A nanobody against an arabinose-binding domain

The target is an arabinose-binding domain-containing protein of the alpha-L-arabinofuranosidase B type, from Actinomycetes, and the sequence may cover just one domain. Its site combines strands, loops and a helical stretch, with several acidic side chains.

Target sequence: MTRRPADGTPNFGIPVADGVTPYRLRSHNVADRYIRHWEFRGRIDANVTAPADSQFRIVTGLAGTGTVSLESTSNPGYYLRHKNYEIWVERNDGSTLYRNDASFFRPAGLADSTGVSFESFNFAGRYLRHDEQLLYVQVPSTATDRADATFHLE

The starting binder, a 124-residue nanobody: DVQLVESGGGLVHPGGSLRLSCAASGRTSSISRMGWFRQAPGKDREFVAAISLSLGVPYYADSVQGRFTISRDNDKNSVYLQMNSLKPEDTAVYYCAARNAGRYGNTPESYDYWGRGTQVTVSS

Structure prediction before any mutation:
């Protein structure tokens, strides 16, 4: 389900759960880097030589309630999820905890309304963001924190 | 072990400029981010600015955004804070700090190494 930005910015038309189209998620403030997994850790990298590692399907959130989940194209049934505030790509174990950890609201990008951000379903106010090359969920407190949490679908 | 040495503090009139430097030495290969915190008398130590050593992404406290610029020189294991349009409320001891890989955030608790500090005084 596509969430309308609160401030009247254009609806990006980001499909909720088409489940088929792979997308890359480009970092807003490190523009040559994309969300990818490496040894199951979520991170941002340039020059991803195995393209499927940086491609994710956007599906209806495993927790439901107007959220999305991000399924790895290279590892079907594995989703980006937070664990101890870190982002990992792990197999869906069917538990309520996993489904909640892997679900995000998708507001307009915190630093750029043409992008997107991902707010944790179960850790309100924490957003998927890079800190250095690694991905976390964190409460943004500065303009740069908001940029770290802003991505562009490609 | 990592040692951090600050320099460049001093006394300056409001509206003036100063440039702080911090050189890191020792086992610096584990450091992912370097920056500056400050502490005014009677106040808690607060974040000022930091920069990613690998990505070059700068971070600024809202109170200094647009006035301060942080930069790095990885060959010298050094960071610099250009402080422009200084105000009396910028008066503080400025501490260089460094954060190991695997940490996150820009709070004093997330930084592992600290310099001794350099005084910046902005007074008419």

All structures and binding outcomes here are computed predictions, and none is measured in an assay. Numbering runs sequentially along each chain, with no antibody scheme, and swaps always refer to the binder.

At the start, the binder's R33 in CDR1 and R99 in CDR3 form salt bridges with target D131 and E132. CDR2 reaches target E132, Q133, T144 and D148, while CDR3 also lies against target Y136 and Q138. The starting design is our first running best.

1. Problem: Weaker or stronger: the binder with S32D/Y59F/G102N/Y104I? Solution: Predicted weaker. The mutant has no reliable docked position, so only the old contacts can guide us. S32D puts an acid beside target E132, Y59F removes the hydroxyl that can hydrogen-bond to target D148, and Y104I takes an aromatic ring away from target D131, Y136 and Q138. G102 only grazes target Y136. No single swap can be blamed.

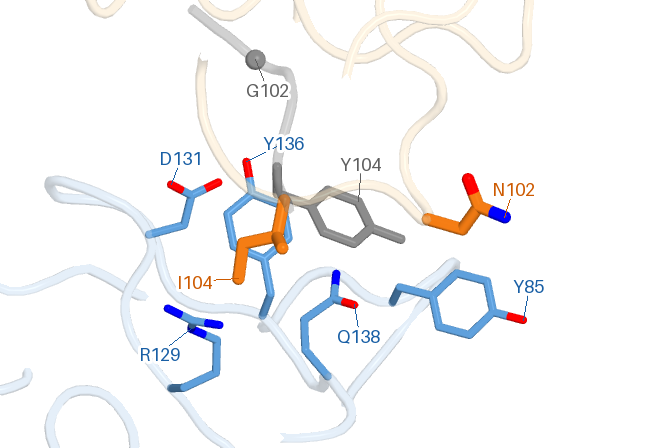
Y104I and G102N near target D131, Y136 and Q138, with old side chains gray, new ones orange and target residues blue. Each close-up shows one of several predicted models, with close polar atoms joined by dashes; the text follows the consensus of the predictions, so the two can differ.

2. Problem: Does the G105K mutant gain or lose affinity compared with the running best? Solution: It is predicted to lose affinity. G105 in CDR3 hydrogen-bonds to target D131 through its backbone, and with lysine there the complex becomes uncertain. A positive charge near an acid sounds attractive, but this spot probably needs glycine's small size or backbone freedom.

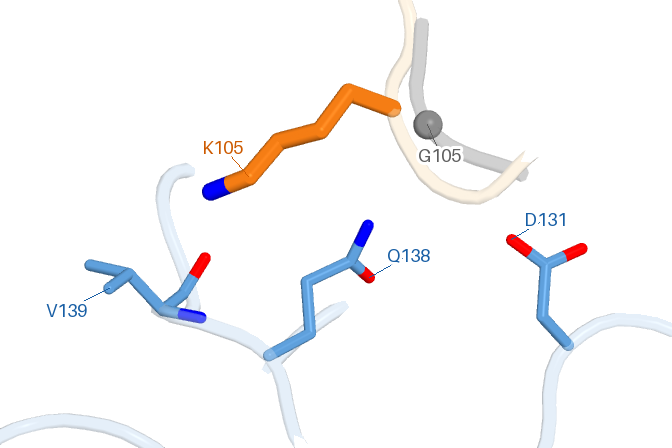
G105K laid onto the earlier pose, near target D131 and Q138.

3. Problem: Is V57L affinity-enhancing, affinity-reducing or neutral? Solution: Strongly affinity-enhancing, by prediction. V57 in CDR2 only brushes target N29, V30, T144 and D148. Leucine rests against target N29, and the binder's L55 gains contact with target V30. The extra carbon seems to let CDR2 fit more snugly against this target loop. V57L joins the running best.

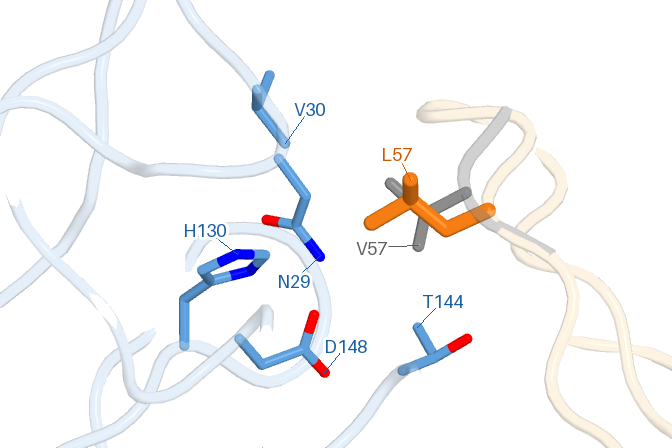
V57L beside target N29, V30, T144 and D148.

4. Problem: Say we engineer L57A/P58I/Y59F/R99K into the binder. Gain, loss or no real change? Solution: A large predicted loss, with no dependable arrangement of the two chains. Alanine probably cannot reach target N29, and phenylalanine lacks the hydroxyl for target D148. P58I alters a residue whose backbone bonds to target T144. Lysine keeps the charge of R99 but lacks the broad guanidinium group that suits bridging target D131 and E132.

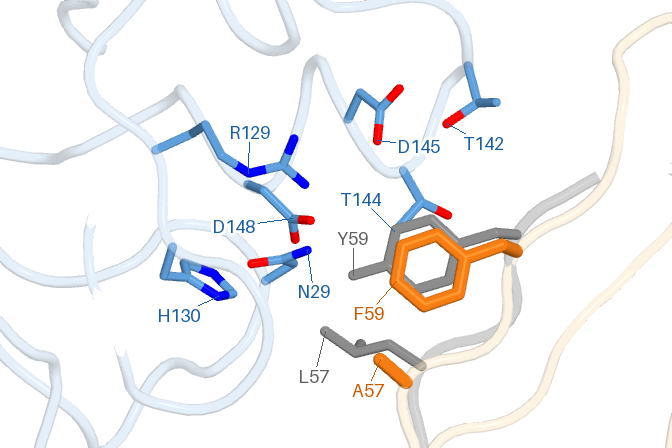
Y59F and L57A near target N29, T144 and D148.

5. Problem: Does L57G/Y59G/R103K/Y104G make a weaker or a stronger binder? Solution: Much weaker in the prediction, and its placement is unresolved. The glycines strip away the side chains that meet target N29 (L57), T144 and D148 (Y59), and D131, Y136 and Q138 (Y104). That lost surface, with looser loops, is a likelier cause than the mild swap at R103, which hardly reaches the target.

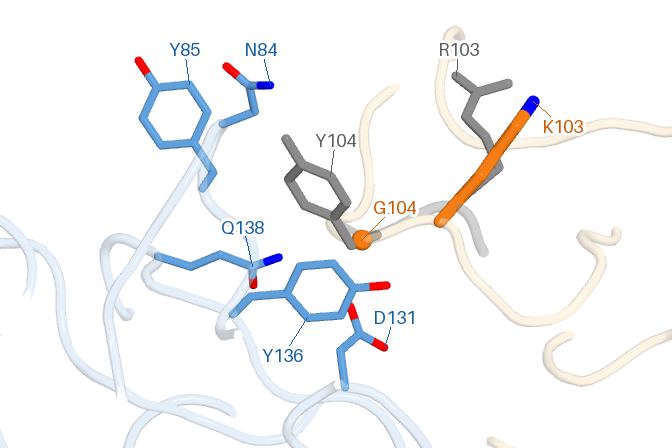
Y104G and R103K near target Y85, D131, Y136 and Q138.

6. Problem: Does S32F/R33P gain or lose affinity for the target? Solution: It loses a great deal of predicted affinity and finds no convincing fit. In CDR1, S32 sits against target E132 while the binder's R33 pairs with target D131 and E132. Proline removes that charge and constrains the backbone, and phenylalanine brings a bulky, nonpolar ring to an acidic patch. Either could be responsible.

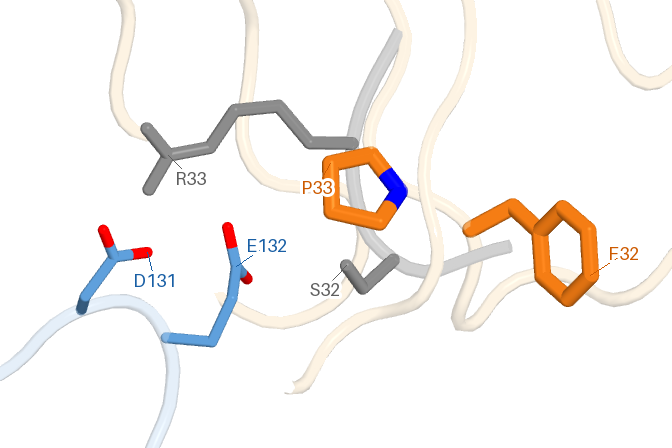
R33P and S32F laid onto the earlier pose, beside target D131 and E132.

7. Problem: How would you classify P58T/T107G: affinity-enhancing, affinity-reducing or neutral? Solution: Predicted to be affinity-enhancing. Threonine keeps the backbone hydrogen bond from position 58 to target T144, and position 107 has no lasting target contact before or after. The new contacts come from the binder's N106, which now hydrogen-bonds to target S141 and D145. A neighboring glycine may let CDR3 settle differently, though the two swaps are not tested apart. Both enter the running best.

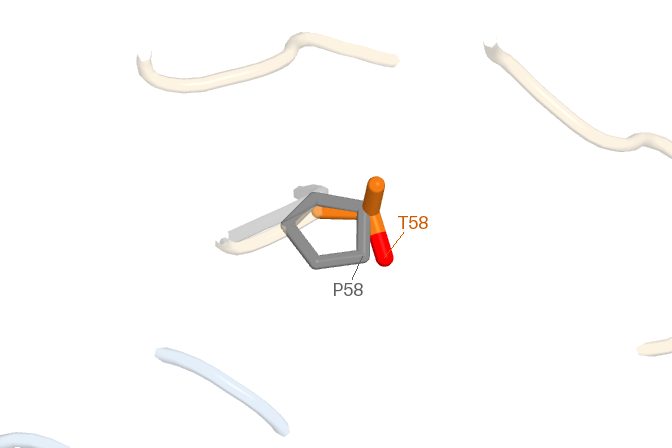
P58T, with no target residue close enough to be drawn.

8. Problem: Suppose we introduce L55F/Y59F/G102L/G105E. Gain, loss or no real change in binding? Solution: A large loss is predicted, and the binder cannot be placed with confidence. L55 nestles among target V30, E132 and Q133, where a ring may fit poorly. Y59 loses its hydroxyl, and leucine adds bulk near target Y136. G105E puts an acid beside target D131, at a position where lysine alone already fares badly.

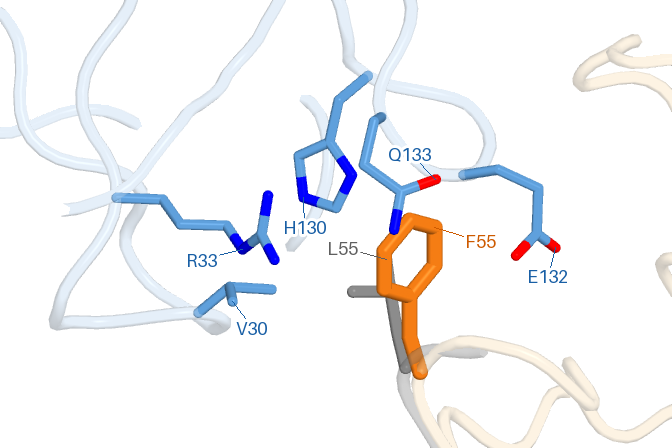
L55F laid onto the earlier pose, among target V30, R33, E132 and Q133.

9. Problem: Weaker or stronger: the binder with S54T/L55A/Y59F/G102T? Solution: Predicted much weaker, with no trustworthy model of the complex. S54 hydrogen-bonds to target E132 and Q133, which threonine could in principle still do, and G102 is peripheral. More suspect are L55A, which shortens a side chain touching target V30, E132 and Q133, and Y59F, which forfeits the bond to target D148. Neither is isolated here.

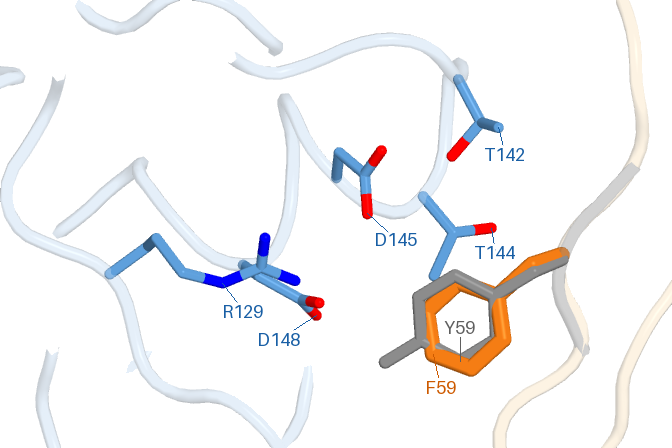
Y59F laid onto the earlier pose, near target T144, D145 and D148.

10. Problem: Compared with the running best, does R33E/S52Y/L57T/T58S gain or lose affinity? Solution: Predicted affinity falls sharply, and no clear binding mode emerges. R33E reverses the charge facing target D131 and E132, probably turning attraction into repulsion. S52Y sets a large ring where serine bonds to target E132, and L57T shortens the side chain meeting target N29. T58S looks milder, since that position binds target T144 through its backbone.

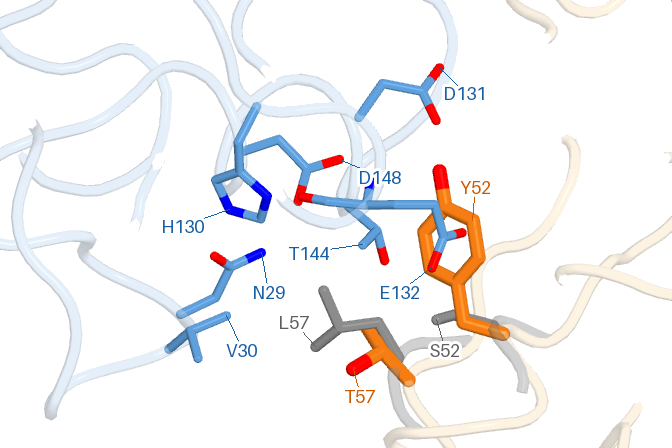
S52Y and L57T laid onto the earlier pose, near target N29, V30 and E132.

11. Problem: Is S52E/T58Q/Y59W/Y104V affinity-enhancing, affinity-reducing or neutral? Solution: Strongly affinity-reducing in the prediction, which leaves the docking in doubt. S52E replaces a hydrogen-bond donor to target E132 with a like charge. Valine cannot span target Y85, D131, Y136 and Q138 as Y104 does, and tryptophan changes the shape offered to target T144 and D148. The part played by T58Q is unclear.

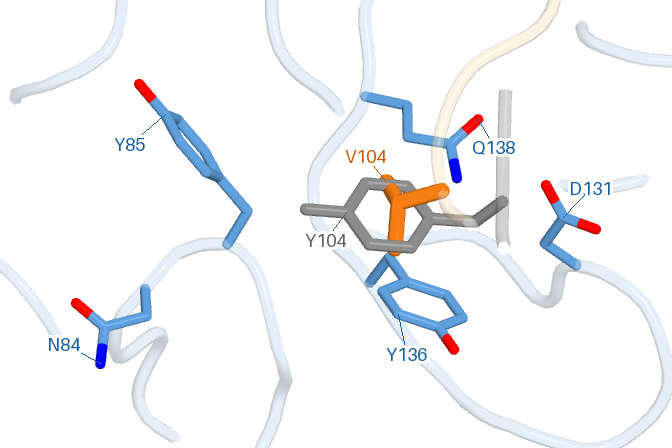
Y104V laid onto the earlier pose, near target Y85, D131, Y136 and Q138.

12. Problem: Say we build S32F/S52A/L57G/R99L. Gain, loss or no real change? Solution: A large computed loss, with no settled position on the target. R99L removes salt bridges to target D131 and E132, and L57G removes the side chain touching target N29. Beside target E132, S32F adds bulk and S52A drops a hydrogen bond. These effects cannot be separated.

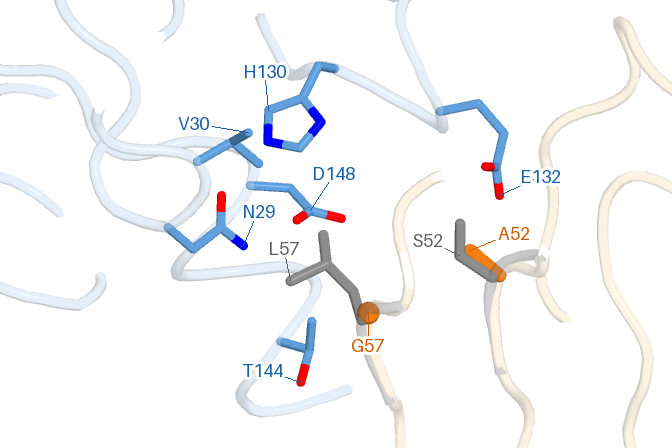
L57G and S52A laid onto the earlier pose, near target N29, V30 and E132.

13. Problem: Is the binder weaker or stronger with G102P/R103Y? Solution: Weaker, as modelled. Both original residues only skim target Y136. Proline now presses against it, Y103 brushes target Q138, and the binder's Y59 gains target D145. However, Y104 loses target D131 and Q138, G105 loses its backbone bond to target D131, and the binder's R33 comes near the like-charged target R129. The swaps appear to reshape CDR3, trading central contacts for marginal ones.

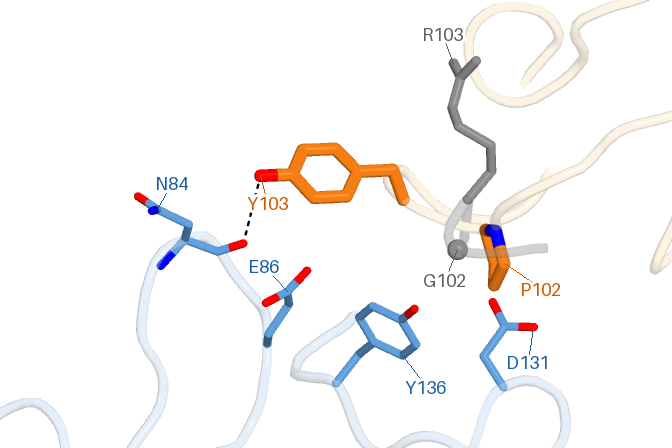
R103Y and G102P near target D131 and Y136, with the old binder laid onto the new pose.

14. Problem: Does S32N/R33V/Y104F/G105D gain or lose affinity? Solution: It is expected to lose much of its affinity. N32 still meets target E132, but valine cannot replace the salt bridges to target D131 and E132. F104 keeps target Y136 and Q138 while losing Y85 and D131, and D105 lacks glycine's backbone bond to target D131. Elsewhere, L55 leaves target V30 and Q133, and R99 releases target E132. The hold on the acidic pair seems to unravel from several sides.

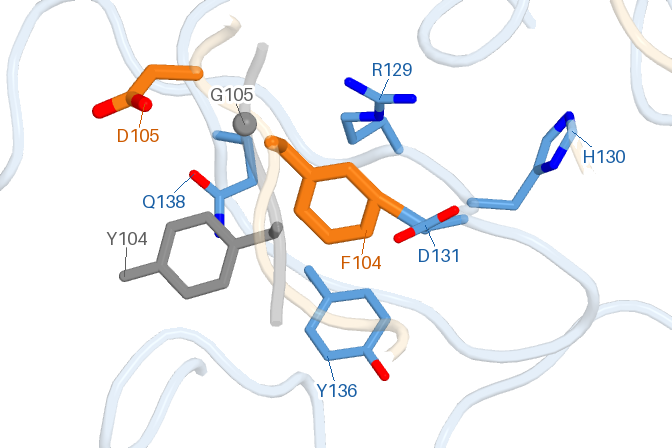
Y104F and G105D near target D131, Y136 and Q138, with the old binder laid onto the new pose.

15. Problem: Should S32H/Y59H be classed as affinity-enhancing, affinity-reducing or neutral? Solution: Predicted to be strongly affinity-reducing. H32 adds a hydrogen bond to target D131. H59 bonds to target T142 and stays against T144, but gives up D148. The binder's S52 and L57 gain contact with target E132 and V30 respectively, yet its R33 and S54 lose their bonds to target E132, and L55 loses target V30. The new contacts apparently fail to repay those displaced.

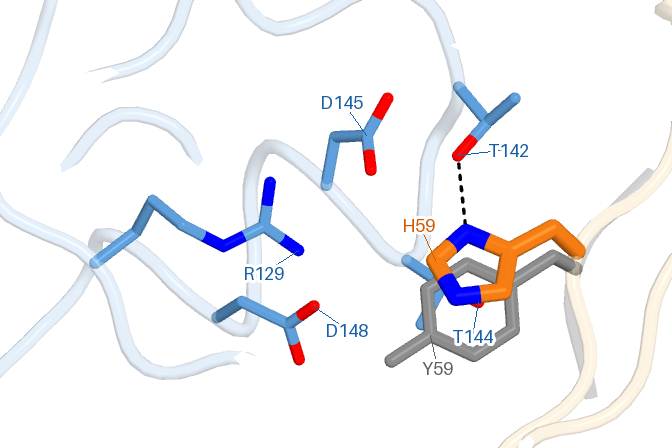
Y59H near target T142, T144 and D148.

16. Problem: Suppose we make G102L/N106F. Gain, loss or no real change in binding? Solution: A large loss in predicted binding. L102 makes no persistent contact. F106 leans on target R129 and Q138 but cannot make asparagine's hydrogen bonds to target S141 and D145. Y104 and G105 both lose target D131, and L55 loses target Q133. A polar anchor probably suits position 106 better than a ring, although G102L may share the blame.

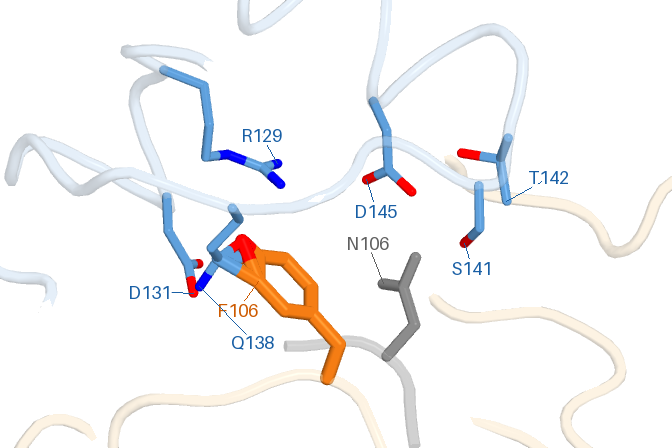
N106F near target R129, Q138, S141 and D145.

17. Problem: Weaker or stronger: the binder with R33H/L57Q/R99E/G105A? Solution: Much weaker by prediction, and the complex is poorly defined. Both arginines facing target D131 and E132 disappear, one for a mostly neutral histidine and the other for an acid that should repel them. L57Q makes the contact with target N29 polar, and G105A may disturb the backbone bond to target D131.

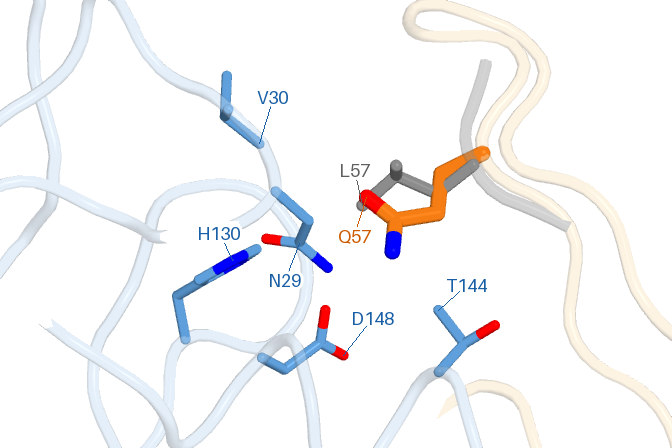
L57Q laid onto the earlier pose, near target N29, V30 and T144.

18. Problem: Does S52G/L53Y/S54L/G102R gain or lose affinity compared with the running best? Solution: It gains predicted affinity. Both serines give up their side-chain hydrogen bonds, but L54 lies against target E132 and Q133, and the backbones of L54 and L55 now bond to target E132. G52 and Y53 only graze that acid, and R102 has no stable contact. L55 trades target Q133 for target R33. The binder's S32 and R33 lose target E132, and its R33 approaches the like-charged target R129. CDR2 appears to take over the hold on target E132, perhaps helped by glycine's flexibility, though no swap earns credit alone. All four are kept.

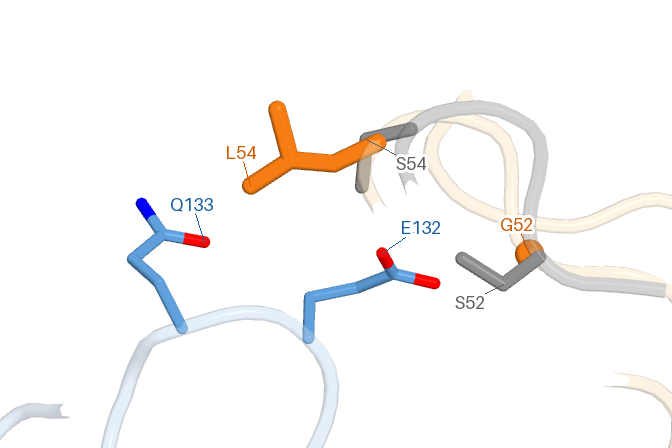
S54L and S52G beside target E132 and Q133.

The overall best carries S52G/L53Y/S54L/V57L/P58T/G102R/T107G. It is predicted to bind far better than the start, with a confidently modelled interface.

Final sequence: DVQLVESGGGLVHPGGSLRLSCAASGRTSSISRMGWFRQAPGKDREFVAAIGYLLGLTYYADSVQGRFTISRDNDKNSVYLQMNSLKPEDTAVYYCAARNARRYGNGPESYDYWGRGTQVTVSS

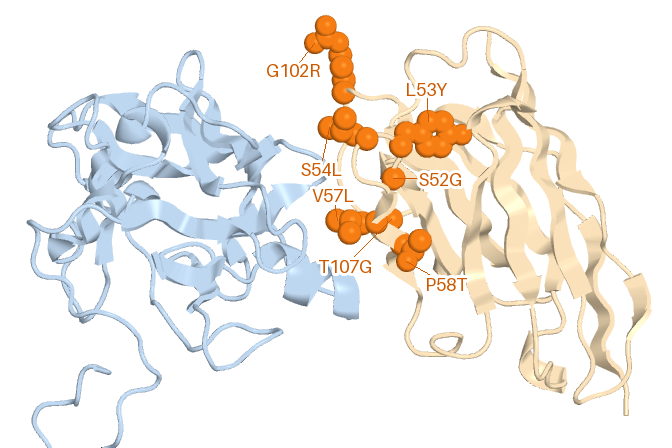
The final complex, with the target pale blue, the binder pale orange and side chains that differ from the start as orange spheres.

What does this target want from a binder? The predictions favor surrounding target D131 with arginines at binder positions 33 and 99, a tyrosine at 104 that also covers target Y136 and Q138, and a glycine at 105 for its backbone bond. In CDR2 they favor leucines at 54 and 55, whose backbones hold target E132 while their side chains cover neighboring residues. Leucine at 57 gives a large predicted gain on its own, although it is not among the final design's main contacts. Toward the helical stretch, the backbone of T58 holds target T144, tyrosine at 59 bonds to target D148, and asparagine at 106 bonds to target S141 and D145.

The predictions disfavor acids facing target D131 and E132, removal of either arginine, shrinking of the contacting leucines and tyrosines, and a side chain at 105. Most of these warnings rest on combined swaps, and only G105K is tested alone. They also disfavor buying a new contact at the cost of the established hold on target D131.